Client: How does a small helical binder grip a surface where acidic side chains surround exposed aromatic rings and a few aliphatic groups? It has to cover the nonpolar parts without stranding charges away from water. My target is the ribosomal subunit interface protein from Microbulbifer.

The target sequence is: MIELEINAENYDLTDDLKKHIEEKFGGLDEYLNTLERARIAVSWEGGENEQSRVSTQVWGPGHQFDASDIDWQAITAIDKAHHKLLKQIRREHSREISERNRR

The starting minibinder, 82 residues long, is: SGELRRAKREIDEIREDFKPWAEREKKRLLDEVREAEAEHGPDSDEAKAARENKRRQARGFEKFALFLHSISYRLKKAIEAQ

In silico complex, binder last:
């Protein structure tokens, strides 16, 4: 089970959005069992575009993965960042399996 | 089960229609800001009001999109409980 920290800057983090983040990121150790902690930050960026930025980190002994994305909808930015993060995690898991098989 | 799946489909169609409308409205609001800045100056009360209106409405669009997502999510959970 991943220890999850969720932060917001200039954004009203609702319970529904927190639940969504918990569902997306709380079980990442199922993909790589050494992962222990995750940090998710949601912020609203003003200026011309008025959009959400989501930054994600997940880590454990020997591993750290980072992904971020933007969208005017925070839900979409979260889902995109999560997809990027999973891609990195799966690639590393496949690499480790391949290294074991070369022994 | 059929009724719930149809209701979710209808909500998701509304979400898909709202998205391009909100994106067009955000662009229109940015154009209004640029027009106010060109006509009255970037530090004018008119430009400041236009920028605040854009910010307020864009945040409202995101809140509404999240509301629709929450309805879709609740329908998904109701379908799964059957």
């Amino acid at each position: 089970m991943i220890e999850l920290e969720i932060n917001a800057e200039n954004y009203d983090l609702t319970d529904d959005l927190k639940k969504h983040i918990e569902e997306k990121f709380g079980g990442l150790d199922e993909y790589l069992n050494t992962l222990e902690r995750a940090r998710i930050a949601v912020s609203w960026e003003g200026g011309e575009n008025e959009q959400s930025r989501v930054s994600t980190q997940v880590w454990g002994p020997g591993h750290q993965f980072d992904a971020s994305d933007i969208d005017w909808q925070a839900i979409t930015a979260i889902d995109k960042a999560h997809h990027k993060l999973l891609k990195q995690i799966r690639r590393e898991h496949s690499r480790e399996i391949s290294e074991r098989n070369r022994r | 089960s059929g009724e719930l799946r149809r209701a979710k489909r209808e909500i998701d169609e509304i979400r898909e229609d709202f998205k391009p409308w909100a994106e067009r409205e955000k662009k229109r609001l940015l154009d209004e800001v640029r027009e106010a800045e060109a006509e009255h100056g970037p530090d004018s009360d008119e430009a400041k009001a236009a920028r605040e209106n854009k910010r307020r409405q864009a945040r409202g669009f995101e809140k509404f999109a999240l509301f629709l997502h929450s309805i879709s999510y609740r329908l998904k959970k109701a379908i799964e409980a059957q």

Consultant: The structures and the effects of each mutation are inferred from computer predictions, not measured. Each mutant is compared with the parent sequence, meaning the best design so far. I label target residues as such; all others are the binder's.

Client: Is predicted binding lower or higher after Leu30 to Asp?

Consultant: Much lower. Leu30, in the first helix, rests against target Glu48, and with Asp there is no reliable bound arrangement. Trading a nonpolar contact for a carboxylate beside an acidic loop probably causes repulsion.

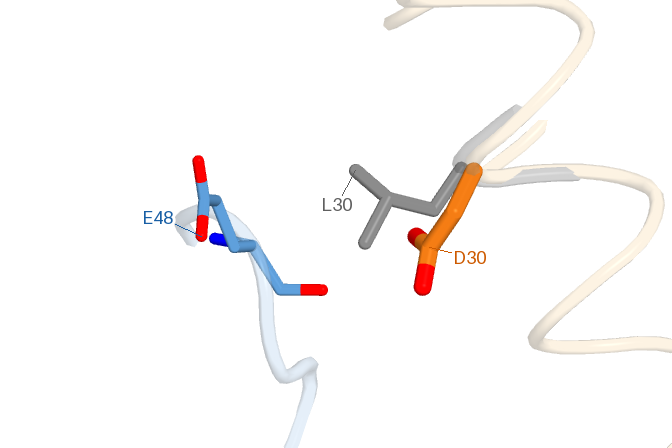
Leu30 to Asp is overlaid on the parent's pose near target Glu48, with the old side chain gray, the new one orange and target residues blue. The close-ups each come from a single predicted structure, whose polar contacts are dashed; the text counts only contacts that most of the models share.

Client: What would you expect from Gln57 to Arg?

Consultant: Expect roughly unchanged binding. Neither side chain at this second-helix position keeps a contact with the target, so the added charge apparently finds no partner. Gln57 stays.

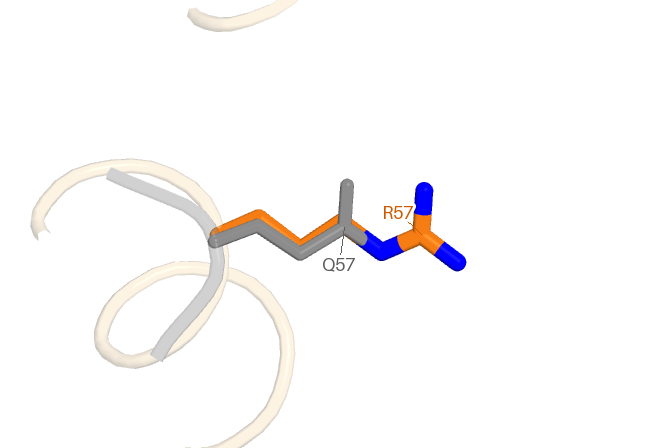
Gln57 to Arg is shown, with no target residue near enough to draw.

Client: What do Leu66 to Lys and Tyr73 to Lys do to affinity?

Consultant: They lower predicted affinity sharply. On the second helix, Leu66 covers target Thr14, Leu17 and Ile75, while Tyr73 lies against target Lys19 and hydrogen-bonds to target Glu23. The mutant has no dependable placement. Flexible, charged lysines may cover these surfaces poorly, though their separate effects are unknown.

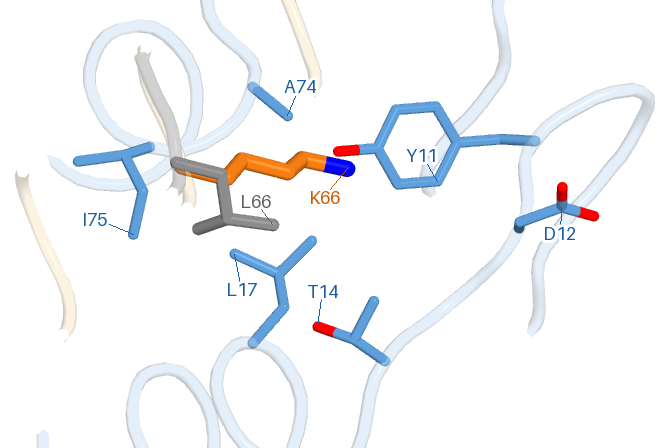
Leu66 to Lys is overlaid on the parent's pose near target Thr14, Leu17 and Ile75.

Client: Is Lys19 to Ala neutral for binding?

Consultant: Yes, it is predicted to be. Either residue at this first-helix position only grazes target Trp72 and Gln73, so the long side chain seems to add little. Lys26 gains contact with target Trp72, but the mutation is not kept.

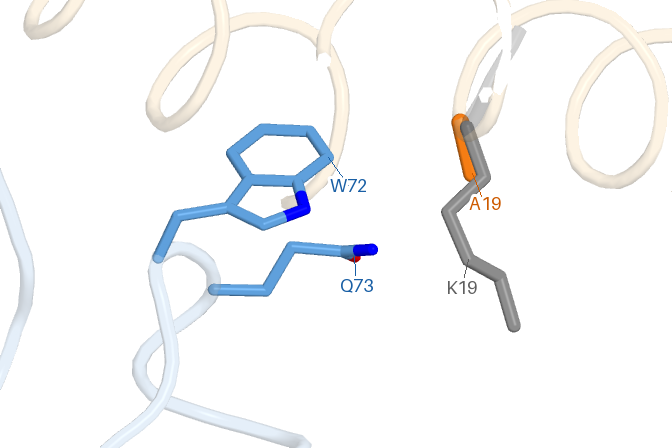
Lys19 to Ala is shown beside target Trp72 and Gln73.

Client: Does the binder attach better after Arg59 to Lys, Phe61 to Tyr and Glu62 to Ile?

Consultant: No, it is predicted to attach far less well. Arg59 hydrogen-bonds to target Asn10 and leans on target Trp44. Glu62 bonds to target Tyr11 and the backbone of target Ala74, while Phe61 just brushes target Trp72. No convincing complex emerges for the mutant. Lys has less reach than Arg and the Ile side chain cannot hydrogen-bond, but no single mutation can be blamed.

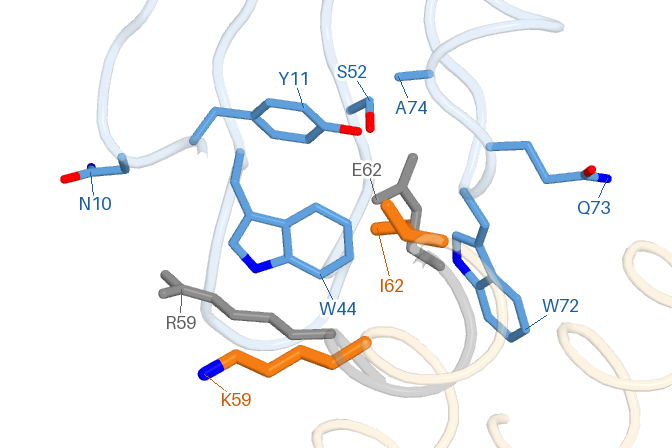
Glu62 to Ile and Arg59 to Lys are shown near target Asn10, Tyr11, Trp44 and Ala74.

Client: Is binding lower or higher after Lys19 to His and Lys77 to Arg?

Consultant: Lower, by prediction. Both lysines hardly reach the target, whereas His19 hydrogen-bonds to target Asp71 and Trp72, and Arg77 forms a salt bridge with target Glu23. However, the binder's own Glu23 loses its bond to target Trp72 and sits near the like charge of target Asp71, which may outweigh the gains.

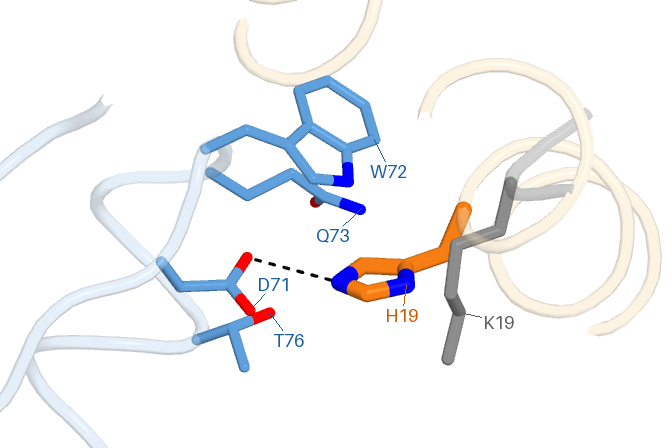
Lys19 to His is shown with target Asp71, Trp72 and Gln73.

Client: What would you expect from Glu32 to Asp?

Consultant: Expect about the same binding. This first-helix residue keeps its charge and has no lasting target contact at either length. The parent sequence stands.

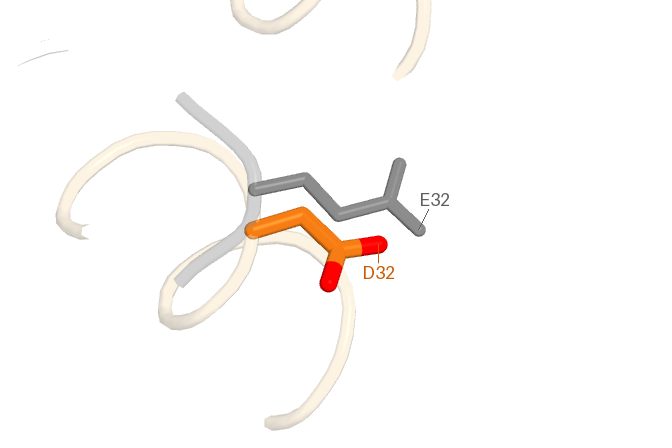
Glu32 to Asp is shown, with no target residue in drawing range.

Client: What does Ser70 to His do to affinity?

Consultant: It lowers predicted affinity. His70 keeps the serine's hydrogen bond to target Asp16 and presses against that residue, but Arg74, a helical turn away, loses its salt bridge to it. The larger ring probably crowds out the charged partner.

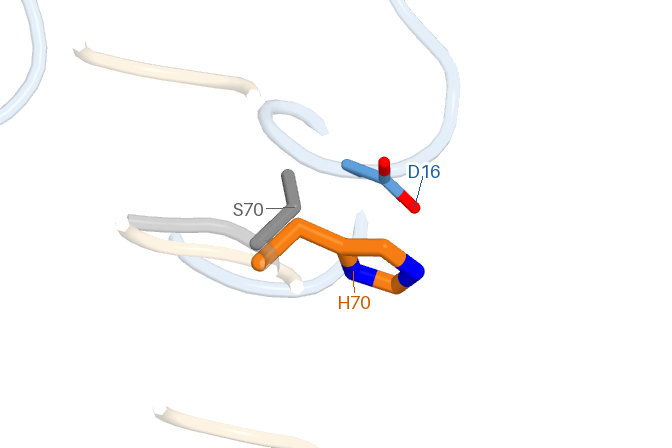
Ser70 to His is shown beside target Asp16.

Client: Are Glu62 to His and His69 to Phe neutral together?

Consultant: Yes, in the prediction. His62 preserves the hydrogen bond to target Tyr11. Where His69 meets target Ile75, Phe69 also reaches target Asp16, Leu17 and His20. Meanwhile Lys54 loses its salt bridge to target Glu50, and Leu30 leaves target Glu48. Gains and losses may cancel, and the pair is not adopted.

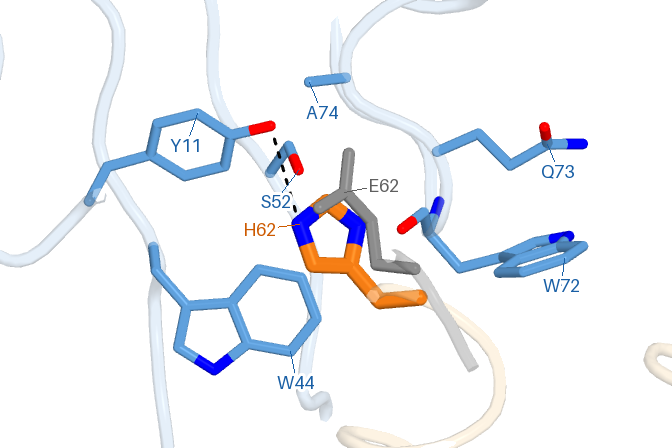
Glu62 to His is shown among target Tyr11, Trp44 and Trp72.

Client: Does the binder attach better after Lys26 to Tyr, Arg59 to Asn and Glu62 to Met?

Consultant: No, modelled attachment is far poorer. In the parent sequence, Lys26 on the first helix hydrogen-bonds to the backbone of target Asn49 and Glu50, while Arg59 and Glu62 bond to target Asn10 and Tyr11. Disturbing both regions at once may be why the mutant finds no clear docking position.

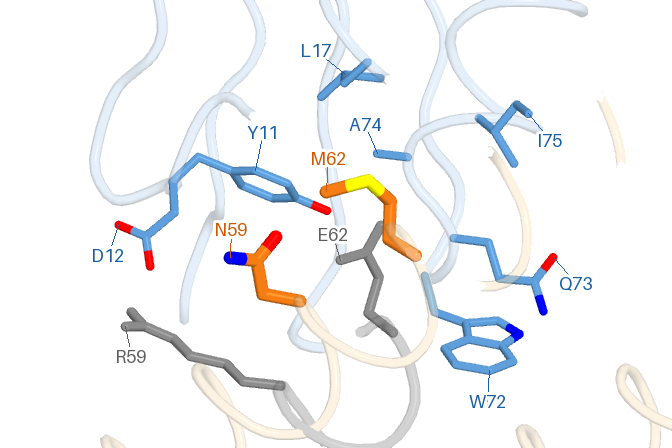
Glu62 to Met and Arg59 to Asn are shown near target Tyr11, Trp72 and Ala74.

Client: Is binding lower or higher after His69 to Ile?

Consultant: Predicted binding is much lower. His69 sits against target Ile75, and with Ile the binder cannot be placed with confidence. Since Phe is tolerated here alongside His62, hydrophobicity is unlikely to be the problem. A flat ring may fit where a branched chain does not.

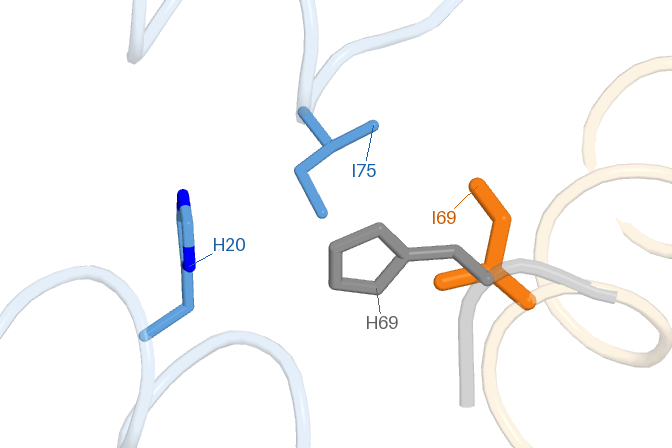
His69 to Ile is shown near target His20 and Ile75.

Client: What would you expect from Ala22 to Val, Leu30 to Gly and Lys54 to His?

Consultant: Expect far weaker binding. Ala22 lies against target Trp72, Leu30 meets target Glu48, and Lys54 holds target Glu50 and the backbone of target Gly47. The mutant's placement is uncertain. Val could crowd the tryptophan, Gly could loosen the helix, and His largely gives up a positive charge; any of these might contribute.

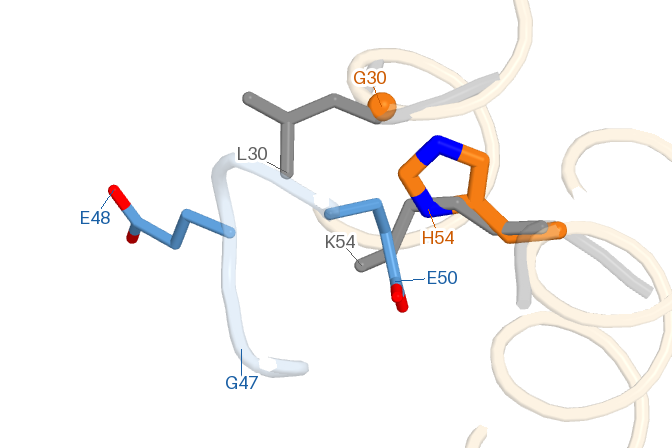
Lys54 to His and Leu30 to Gly are overlaid on the parent's pose near target Gly47, Glu48 and Glu50.

Client: What do Lys26 to His, Ser70 to Glu and Arg74 to Tyr do to affinity?

Consultant: They greatly lower predicted affinity, leaving no trustworthy complex. Ser70 and Arg74 both engage target Asp16, so the mutant puts an acid near an acid while removing its positive partner. That is a plausible cause, although His26 may also miss the loop backbone that Lys reaches.

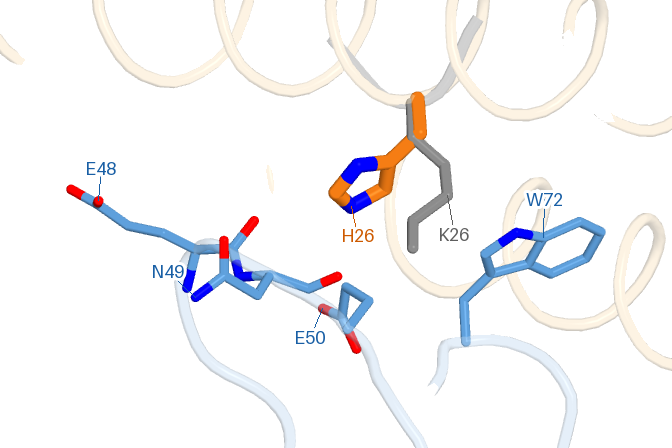
Lys26 to His is overlaid on the parent's pose near target Asn49, Glu50 and Trp72.

Client: Are Lys26 to His, Ala58 to Met and Tyr73 to Lys neutral?

Consultant: No, they are predicted to be very detrimental. His26 loses the backbone bonds to target Asn49 and Glu50. Met58 keeps the alanine's contact with target Glu50 and adds target Trp72, but Lys54 loses its salt bridge. Lys73 pairs with target Glu23 and bonds to target His20, yet lacks the tyrosine's packing. The new contacts apparently cannot repay those losses.

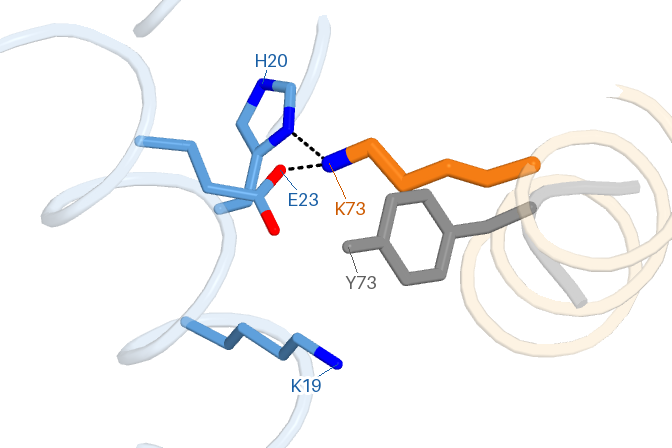
Tyr73 to Lys is shown with target Lys19, His20 and Glu23.

Client: Does the binder attach better after Glu23 to Lys, Ala38 to Glu and Leu66 to Asp?

Consultant: No, computed attachment is much weaker. Lys23 gives up the glutamate's hydrogen bond and packing with target Trp72. Asp66 only skims target Thr14 and Gln73, abandoning the leucine's nonpolar patch. Position 38 has no stable contact either way, so the other two are likelier causes.

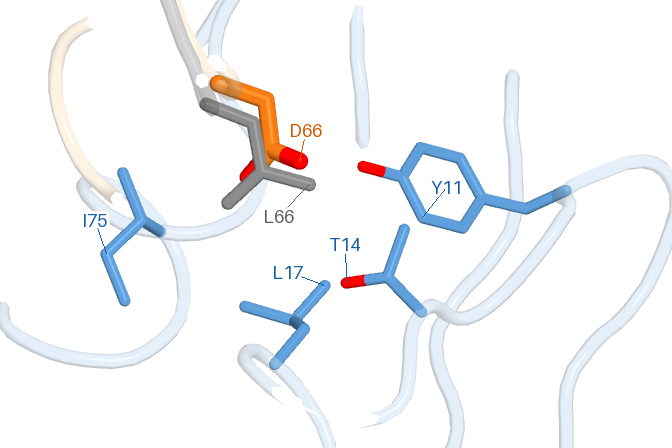
Leu66 to Asp is shown near target Tyr11, Thr14, Leu17 and Ile75.

Client: Is binding lower or higher after Ala65 to Asn?

Consultant: Higher, by prediction. Ala65, on the second helix, touches target Trp72 and Gln73, and Asn adds a hydrogen bond to that glutamine. An amide plausibly suits this polar neighbour, though shifts elsewhere may help, including a new bond from Lys54 to the backbone of target Glu48. Asn65 joins the parent sequence.

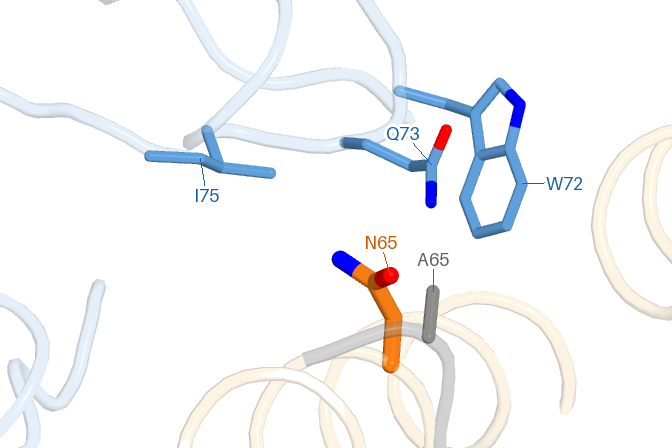
Ala65 to Asn is shown beside target Trp72, Gln73 and Ile75.

Client: What would you expect from Lys19 to Ala, Glu62 to Ala and Leu66 to Asp?

Consultant: Expect stronger binding, probably. Ala62 still touches target Trp44 but surrenders the glutamate's hydrogen bonds. Asp66 takes over bonding to target Tyr11, which Leu66 only rests against, and meets target Leu17. Ala19 eases away from target Gln73, and Asn65 loses its bond there while gaining contact with target Trp72. Asp66 may work in this setting because the neighbouring charge of Glu62 is gone, though nothing isolates that. All three are carried forward.

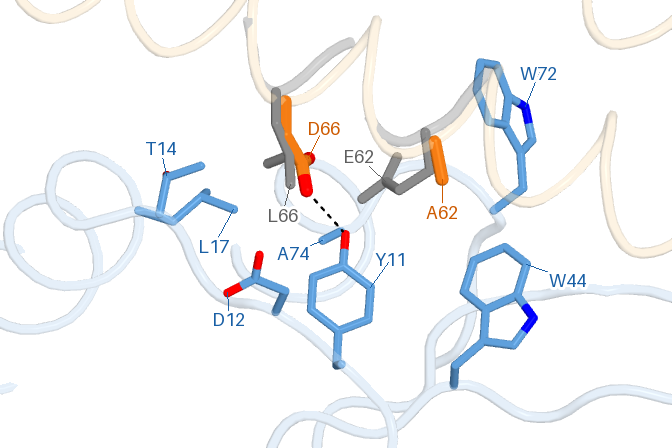
Glu62 to Ala and Leu66 to Asp are shown with target Tyr11, Leu17 and Trp44.

Client: What do Arg59 to Leu and Ala62 to Ser do to affinity?

Consultant: They lower predicted affinity steeply. Both positions still touch target Trp44, and Ser62 adds bonds to target Tyr11 and the backbone of target Trp72. But Leu59 loses the arginine's bond to the backbone of target Asn10, and Asp66 and His69 lose contact with target Leu17. The second helix may sit less snugly, and neither mutation is kept.

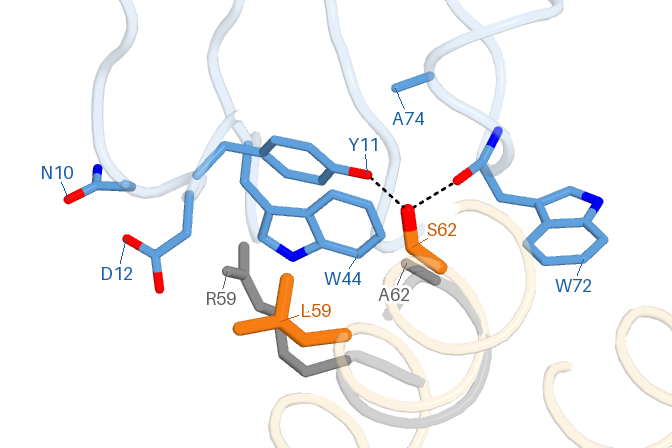
Ala62 to Ser and Arg59 to Leu are shown near target Asn10, Tyr11, Trp44 and Trp72.

Client: Are Lys26 to Phe and His69 to Phe neutral?

Consultant: No, they are predicted to be beneficial. Phe26 lies against target Glu50, replacing the lysine's backbone bonds and its contact with target Trp72. Phe69 stays on target Leu17 and Ile75 and exchanges a hydrogen bond to target His20 for packing. Lys76 also gains a salt bridge to target Glu23. The rings may cover these surfaces better, but the credit cannot be divided. Both are kept.

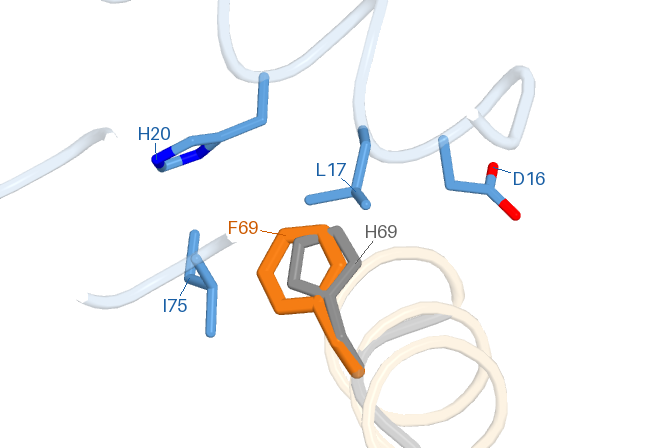
His69 to Phe is shown among target Asp16, Leu17, His20 and Ile75.

Client: Which design comes out best overall?

Consultant: The one carrying Ala19, Phe26, Ala62, Asn65, Asp66 and Phe69. Its predicted binding is far better than at the start, and its interface is modelled with confidence.

Its sequence is: SGELRRAKREIDEIREDFAPWAEREFKRLLDEVREAEAEHGPDSDEAKAARENKRRQARGFAKFNDFLFSISYRLKKAIEAQ

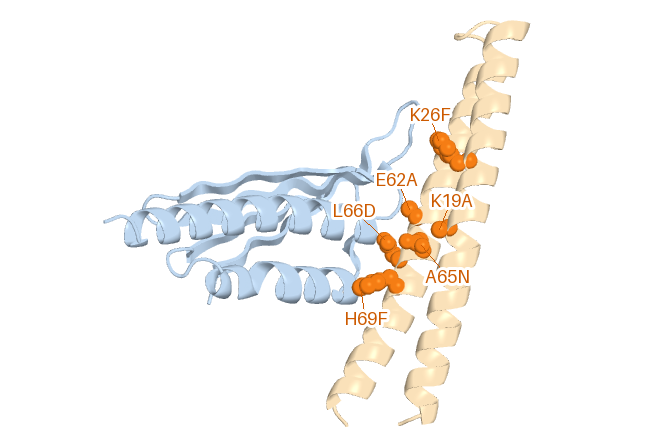
The final complex shows the target in pale blue and the binder in pale orange, with side chains that differ from the start as orange spheres.

Client: What does this target want from a binder?

Consultant: The predictions favor close packing in the middle and positive charges at the acidic edges. Phe18, Ala22, Glu23, Phe61 and Asn65 surround target Trp72, with Asn65 the only gain shown by a single mutation. Arg59 bonds to target Asn10, a small Ala62 meets target Trp44, and Asp66, in company with that alanine, bonds to target Tyr11. Phe at 26 and 69 and Tyr at 73 supply aromatic packing. At the edges, Arg34 and Lys54 pair with target Glu48 and Glu50, a small Ser70 and Arg74 share target Asp16, and Lys76 and Lys77 meet target Glu23.

The predictions argue against Asp at 30, Ile at 69 and His at 70. Replacing Arg59 or Tyr73 also looks risky, although that evidence comes only from combined mutations. They favor judging neighbours together, since a new hydrogen bond or salt bridge can come at the cost of an existing one.